Researcher: The surface this antibody Fv covers is a largely helical face of the biofilm development protein YmgB/AriR, where small and hydrophobic residues lie among polar and acidic ones.

The target sequence is: MGIPGQALQNTHETLSQIIGKGIMELHRQGVDIQLGNLLAYLTGEQEKESDEARRFFIDLAIGLLSI

The starting Fv is: VH: EVQLVESGGGLVQPGGSLRLSCAASGFTFIVYDMNWVRQAPGKGLEWVGEIQSKVYSYTTHYAESVKGRFTISRDDSKNSLYLQMNSLKTEDTAVYYCARVIKLLSSGGYFIYFMDPWGQGTTVTVSS VL: DIVMTQTPLSLSVTPGQPASISCKSSQSLEVKKGKYSLNWVLQKPGQSPQRLIYEVSNRASGVPDRFSGSGSGTDFTLKISRVEAEDVGVYYCMQMLGPPTFGQGTKLEIK

Here is the predicted structure of the unmutated complex.
């Protein structure tokens, strides 16, 4: 069973927004933009996140970026 | 929901070996550094060592008291952390805990570190 | 290694009264200006350790506001404004600036 085309597009856009925000926040804080720092940032944001849907998308972003 | 469960403890004679396991669930194990911490009977907590995540090439560090005798490893495909203990001494008698390292980005551009969660512990007794 | 020293090692408190635990480190725990790598961990009877306070003064999720942490440099304090029966256990300070080290622990009991 595949994800409908719009649902897949919305998921991709959501993941891109999460990752992009992470990169911008590392830059704003003066932290080197490196995969390890981005993953540490995302795992920290997931730790603080109470919304289950948002936690799910952060988890997907972490999974996408994991080596 | 996030859970760590240690196993493999038992009674072993001095000079013997034992392998502990820590099963992780409820989080993306591959991206976290992991620690072993022990507690001798009636005593406080003592850090044993760490293994860093895949992005840091699984680098390990050990307390001086166990260096050369203990080896930490992990299998990310099984969400599992291991402690191989060789040349055991009576002073290695303790409850052994695994713990996940949390990193939070703080204002000012640095990460703060703490351990959360800790497992329930597994008991190792080294005795003649 | 950074040596962490706690006082007192044992504390017996009447319910409802305050408690204070001191932690001193053998060197500054400063990570950045005004920021220190000092955590507090609680081990309740028969349980594994659990996170209580991180980065000197931040309470972990679910920790009541009667717990507070303060300090700087090498001197840190954990305070409980009104001790309750559920607060019994052993309190450890710890640092993660270098290889993690713990204080000796302070056993809190109800008298």
């Amino acid at each position: 069973m595949g994800i409908p085309g719009q649902a897949l597009q919305n998921t991709h856009e959501t993941l891109s927004q999460i990752i992009g925000k992470g990169i911008m926040e590392l830059h704003r804080q003066g932290v080197d933009i490196q995969l390890g720092n981005l993953l540490a940032y995302l795992t920290g944001e997931q730790e603080k996140e109470s919304d289950e849907a948002r936690r799910f998308f952060i988890d997907l972003a972490i999974g996408l970026l994991s080596i | 929901e996030v859970q760590l469960v240690e196993s493999g403890g038992g009674l072993v004679q001095p000079g013997g070996s034992l392998r502990l396991s820590c099963a992780a669930s409820g989080f993306t194990f591959i991206v976290y550094d992991m620690n072993w911490v022990r507690q001798a009977p009636g005593k406080g907590l003592e850090w044993v060592g760490e293994i860093q995540s895949k992005v840091y090439s699984y680098t390990t560090h050990y307390a001086e008291s166990v260096k050369g005798r203990f080896t930490i490893s992990r299998d990310d495909s099984k969400n599992s952390l291991y402690l191989q203990m060789n040349s055991l001494k009576t002073e290695d008698t303790a409850v052994y805990y695994c713990a996940r390292v949390i990193k939070l980005l703080s204002s000012g551009g640095y990460f703060i570190y703490f351990m959360d969660p800790w497992g329930q512990g597994t008991t190792v007794t080294v005795s003649s | 290694d950074i040596v962490m020293t706690q006082t007192p090692l044992s504390l017996s408190v009447t319910p409802g009264q305050p408690a204070s635990i001191s932690c001193k480190s053998s060197q500054s725990l400063e990570v950045k200006k005004g920021k220190y790598s000092l955590n507090w961990v609680l081990q309740k009877p028969g349980q594994s350790p659990q996170r209580l306070i991180y980065e000197v003064s931040n309470r972990a999720s679910g920790v009541p506001d009667r717990f507070s942490g303060s300090g700087s440099g090498t001197d840190f304090t954990l305070k409980i404004s009104r001790v309750e029966a559920e607060d019994v256990g052993v309190y450890y300070c710890m640092q993660m600036l270098g290889p993690p080290t713990f204080g000796q622990g302070t056993k809190l009991e109800i008298k």

Modeller: Every structure and effect on binding here comes from computation rather than experiment. HC and LC mark the binder's heavy and light chains, and residues without a prefix belong to the target. Numbering runs sequentially along each chain.

Researcher: What happens with HC Lys54Ser + HC Lys103His?

Modeller: The pair is predicted to be very damaging. In the starting design, our baseline, HC Lys103 in CDR-H3 rests against Ala40, while HC Lys54 in CDR-H2 has no stable contact. The candidate cannot be placed reliably on the target, so neither substitution can be singled out.

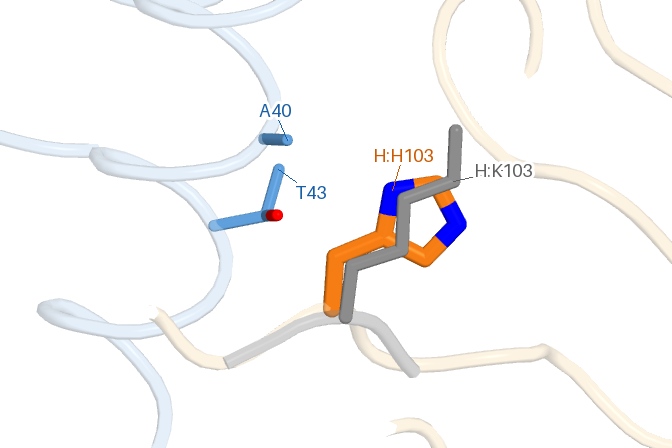
HC Lys103His is shown with the old side chain in gray, the new one in orange, and target Ala40 and Thr43 in blue. Each close-up shows one of several predicted models, with close polar atoms joined by dashes; only those that persist from model to model count as bonds in the text.

Researcher: And HC Ser106Arg + HC Gly109His, both in CDR-H3?

Modeller: Predicted binding is sharply reduced. Both original residues graze Gln29, and HC Gly109 also brushes Val31. Larger side chains may not fit there, but the candidate has no dependable bound structure to confirm that.

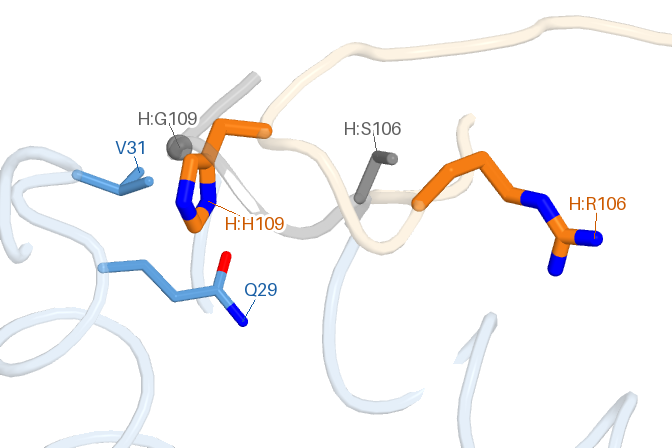
HC Ser106Arg + HC Gly109His is shown with target Gln29 and Val31.

Researcher: How about HC Val55Ile + LC Ala60Ser?

Modeller: This is predicted to be tolerated, with no real gain, so the baseline stays. In CDR-H2, isoleucine covers Leu35 and Gly36 as valine does, in keeping with their similar hydrophobic character. LC position 60, in CDR-L2, has no lasting contact either way.

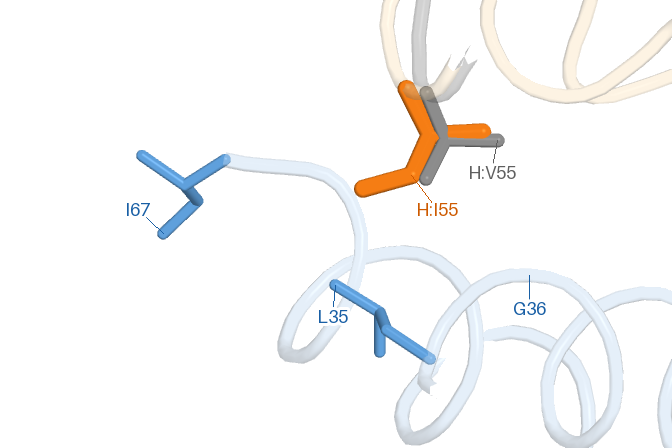
HC Val55Ile appears with target Leu35, Gly36 and Ile67.

Researcher: What does HC Gly109Leu do alone?

Modeller: It is expected to hurt badly. Glycine's light touch on Gln29 and Val31 gives way to a complex too uncertain to interpret. Together with the histidine candidate, this suggests that the loop needs glycine's small size or backbone freedom here.

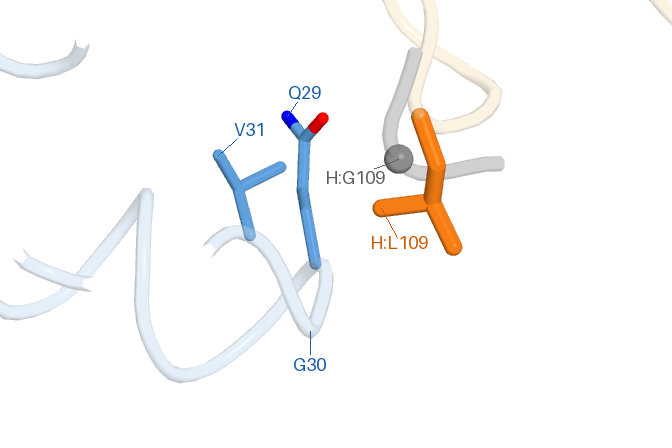
HC Gly109Leu is drawn with target Gln29, Gly30 and Val31.

Researcher: What about HC Thr28Trp in CDR-H1?

Modeller: It is predicted to be advantageous and joins the baseline. Threonine hydrogen-bonds to Asp59 and leans on Ile62. Tryptophan keeps those interactions, adds a hydrogen bond to the Asp59 backbone, and spreads over Asp59 and Gly63. A helical glycine leaves a shallow patch that a broad ring can plausibly cover better than threonine can.

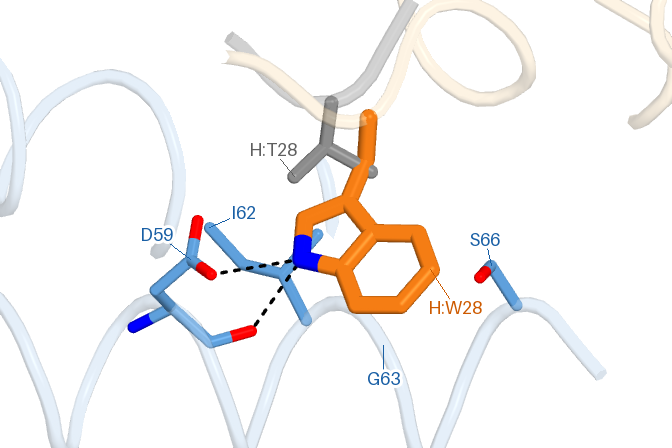
HC Thr28Trp is shown with target Asp59, Ile62, Gly63 and Ser66.

Researcher: How does HC Leu104Lys in CDR-H3 fare?

Modeller: Predicted binding is reduced. Lysine retains leucine's contact with Gly44 and adds a salt bridge to Glu47. Meanwhile HC Phe111 reaches Val31, and HC Leu105 leaves Gln29. Glu47 already pairs with HC Arg100 and LC Arg51, so another positive charge may not repay the cost of shedding its water.

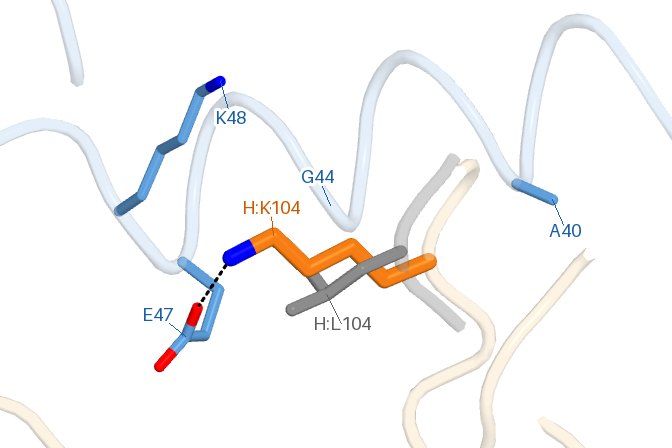
HC Leu104Lys appears with target Ala40, Gly44, Glu47 and Lys48.

Researcher: And HC Ile102Gln + LC Ser37Asn?

Modeller: The pair is expected to help, and both are carried forward. In CDR-H3, HC Ile102 lies against Glu47, whereas glutamine hydrogen-bonds to Thr43, so an amide seems better matched to this polar spot. HC Leu105 loses its contact with Gln29. LC position 37, in CDR-L1, has no stable contact before or after.

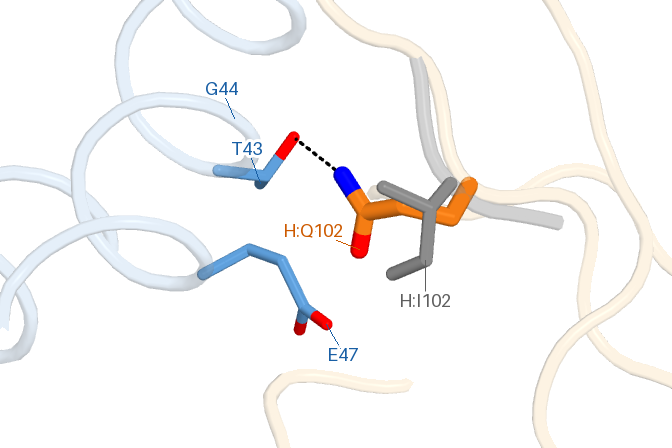
HC Ile102Gln is drawn with target Thr43, Gly44 and Glu47.

Researcher: What about the reversal, HC Gln102Ile, with LC Asn37 left in place?

Modeller: That is predicted to be harmful, so glutamine stays. The hydrogen bond to Thr43 disappears, and hydrocarbon again meets charged Glu47. This isolates HC position 102 and supports a contribution from glutamine itself.

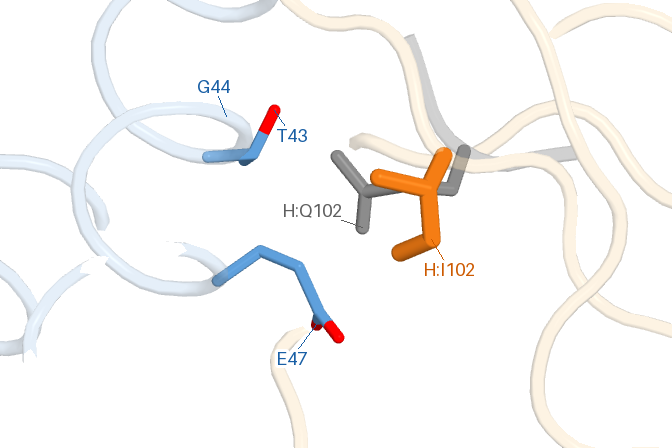
HC Gln102Ile is shown with target Thr43, Gly44 and Glu47.

Researcher: What comes of HC Gly108Ser in CDR-H3?

Modeller: Predicted binding is greatly reduced. Glycine's backbone hydrogen-bonds to Gln29, but serine only skims that residue, and the backbone of HC Ser107 takes over the bond. HC Gln102 also switches from Thr43 to bonding with and lying against Glu47. Even a small side chain here appears to rearrange the loop.

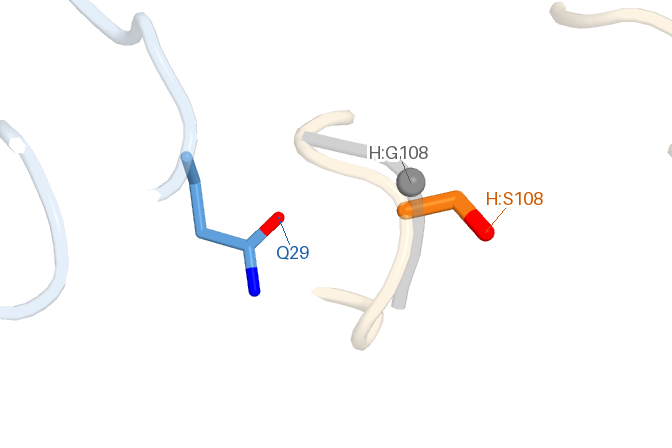
HC Gly108Ser appears with target Gln29.

Researcher: And HC Val31Gln in CDR-H1?

Modeller: It is expected to hurt. Glutamine keeps valine's contacts with Leu39 and Ile62, reaches Ser66 and hydrogen-bonds to the Ile62 backbone. HC Leu104 gains Thr43, while HC Leu105 gains Val31 and a backbone bond with Ala40. However, HC Tyr32 and HC Gln102 lose their hold on Thr43, and HC Gly108 loses its bond to Gln29. The longer side chain may shift the binder, costing more than the new contacts return.

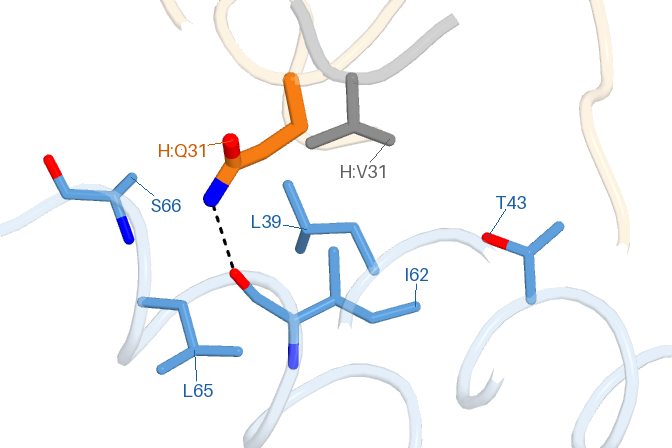
HC Val31Gln is drawn with target Leu39, Thr43, Ile62, Leu65 and Ser66.

Researcher: How about HC Ser106Asn + HC Phe111Ile?

Modeller: This CDR-H3 pair is predicted to be severely damaging. In the baseline, HC Phe111 sits against Asn37 and Ala40, and HC Ser106 just brushes Gln29. No trustworthy complex emerges for the candidate. Losing the aromatic face could matter, but so could replacing the serine, which is never changed alone.

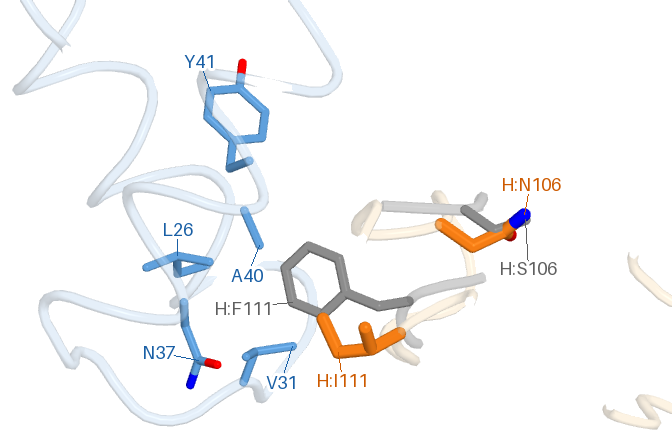
HC Ser106Asn + HC Phe111Ile is shown with target Leu26, Val31, Asn37, Ala40 and Tyr41.

Researcher: What does HC Gln102Pro do?

Modeller: Predicted binding is reduced. Proline has no lasting target contact, although HC Phe111 gains Val31 and HC Asp116 no longer sits close to the similarly charged Glu47. Like isoleucine, proline lacks the amide that bonds to Thr43, which may explain both results.

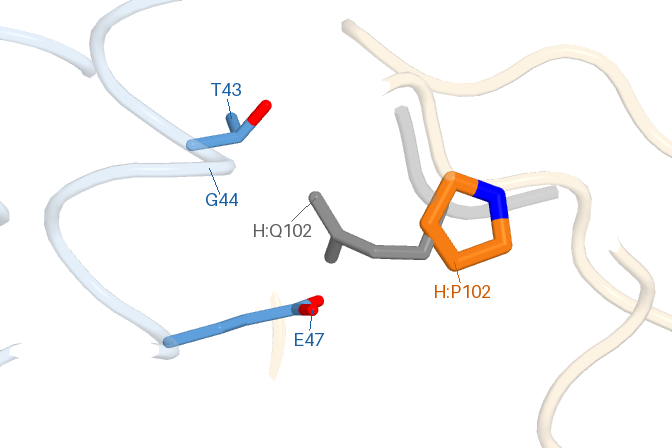
HC Gln102Pro appears with target Thr43, Gly44 and Glu47.

Researcher: And HC Trp28Thr + HC Val101Gly?

Modeller: Together they are predicted to be very harmful. Tryptophan's hydrogen bonding and packing dwindle to glancing contacts with Asp59, Ile62, Gly63 and Ser66. The bonds from HC Gln102 to Thr43 and HC Gly108 to Gln29 also vanish. HC position 101 has no stable target contact in either form, though glycine there might loosen CDR-H3.

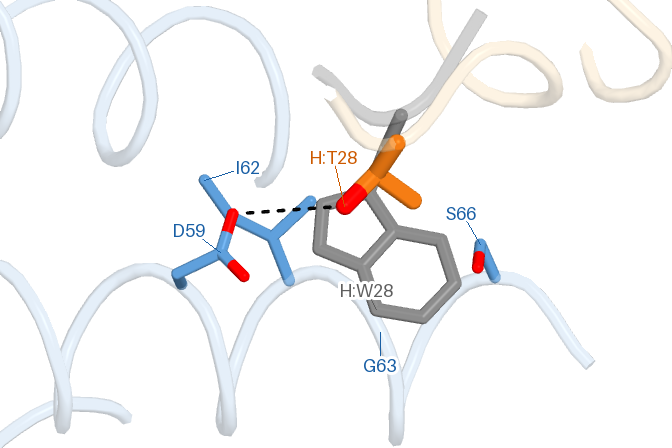
HC Trp28Thr is drawn with target Asp59, Ile62, Gly63 and Ser66.

Researcher: What about HC Trp28Thr + HC Gln102Thr?

Modeller: This candidate is expected to hurt a great deal. HC Thr28 still bonds to Asp59 and meets Ile62, but lacks the ring's wider coverage and the bond to the target backbone. HC Thr102 only grazes Glu47, and HC Gly108 lets go of Gln29. Threonine may be too short to reach Thr43, although the two substitutions' shares cannot be separated.

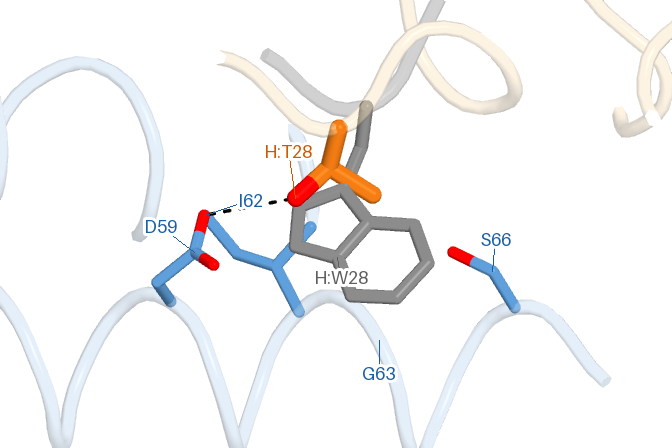
HC Trp28Thr is shown with target Asp59, Ile62, Gly63 and Ser66.

Researcher: How does HC Ile30Asn in CDR-H1 fare?

Modeller: Predicted binding is improved, and this becomes the baseline. Isoleucine scarcely meets Ser66, while asparagine hydrogen-bonds to its side chain and backbone. The amide probably turns a marginal contact into a specific polar one.

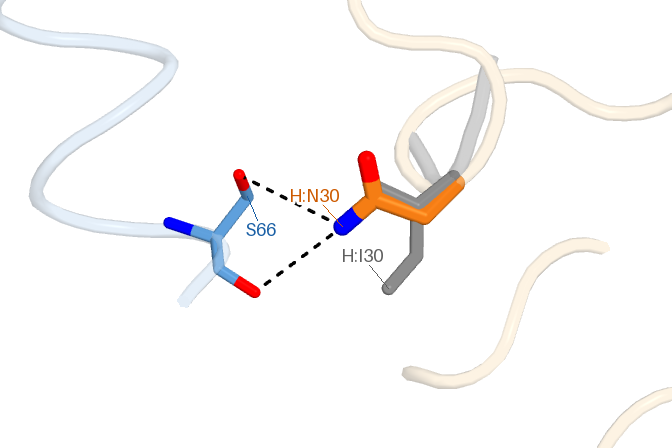
HC Ile30Asn appears with target Ser66.

Researcher: And HC Tyr113Leu + HC Asp116Ser in CDR-H3?

Modeller: The pair is predicted to be helpful, and both are kept. HC Asp116 puts a negative charge near Glu47, and neutral serine removes it without making a stable contact. Less repulsion is a plausible reason, but HC position 113, which has no lasting target contact before or after, could contribute through loop shape.

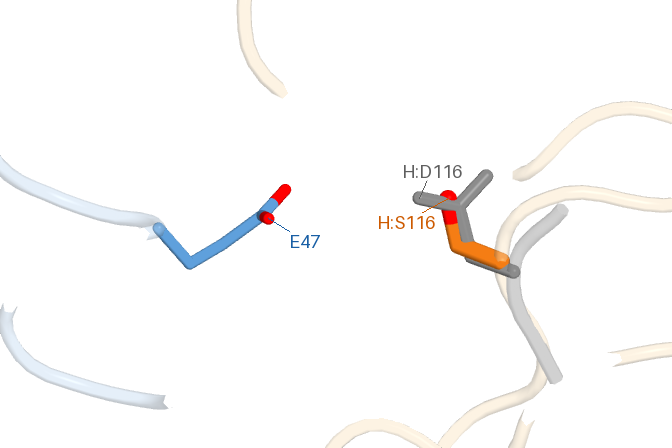
HC Asp116Ser is drawn with target Glu47.

Researcher: Which design is best overall?

Modeller: That last candidate, whose predicted binding is greatly improved over the start, with a confidently modelled interface. It carries HC Thr28Trp + HC Ile30Asn + HC Ile102Gln + HC Tyr113Leu + HC Asp116Ser + LC Ser37Asn.

Its sequence is: VH: EVQLVESGGGLVQPGGSLRLSCAASGFWFNVYDMNWVRQAPGKGLEWVGEIQSKVYSYTTHYAESVKGRFTISRDDSKNSLYLQMNSLKTEDTAVYYCARVQKLLSSGGYFILFMSPWGQGTTVTVSS VL: DIVMTQTPLSLSVTPGQPASISCKSSQSLEVKKGKYNLNWVLQKPGQSPQRLIYEVSNRASGVPDRFSGSGSGTDFTLKISRVEAEDVGVYYCMQMLGPPTFGQGTKLEIK

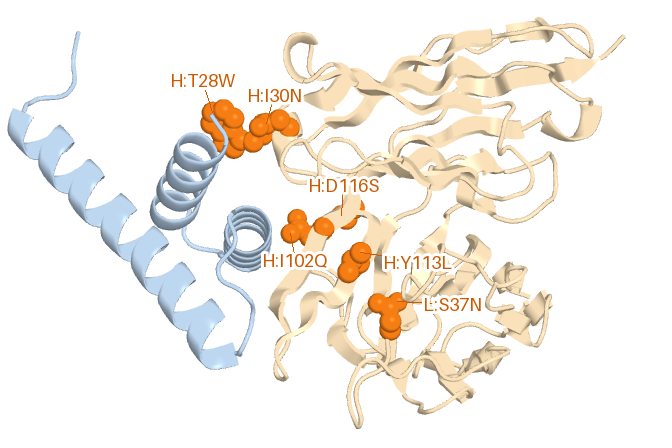
The whole final complex shows the target in pale blue and the binder in pale orange, with side chains that differ from the start as orange spheres.

Researcher: So what does this target want from a binder?

Modeller: In CDR-H1, the predictions favor a broad, hydrogen-bonding aromatic, HC Trp28, against Asp59, Ile62 and Gly63, and a compact hydrophobic residue, HC Val31, against Leu39 and Ile62. They favor amides at the polar spots: HC Gln102 for Thr43, and HC Asn30, which in the final design bonds to the Ser66 backbone.

In CDR-H3, they favor keeping HC Leu104 over Gly44, and HC Gly108 and HC Gly109, whose backbones both end up bonded to Gln29. HC Lys103, HC Leu105 and HC Phe111 supply packing around Ala40 and Tyr41, though none is tested alone. In CDR-H2, valine or isoleucine serves at HC position 55. Around Glu47, the favored arrangement retains HC Arg100 and the framework residue LC Arg51, probably helped by a neutral HC position 116.

The predictions argue against adding side chains to those loop glycines, putting lysine at HC position 104, or gaining local contacts at the expense of the hydrogen bonds to Thr43 and Gln29.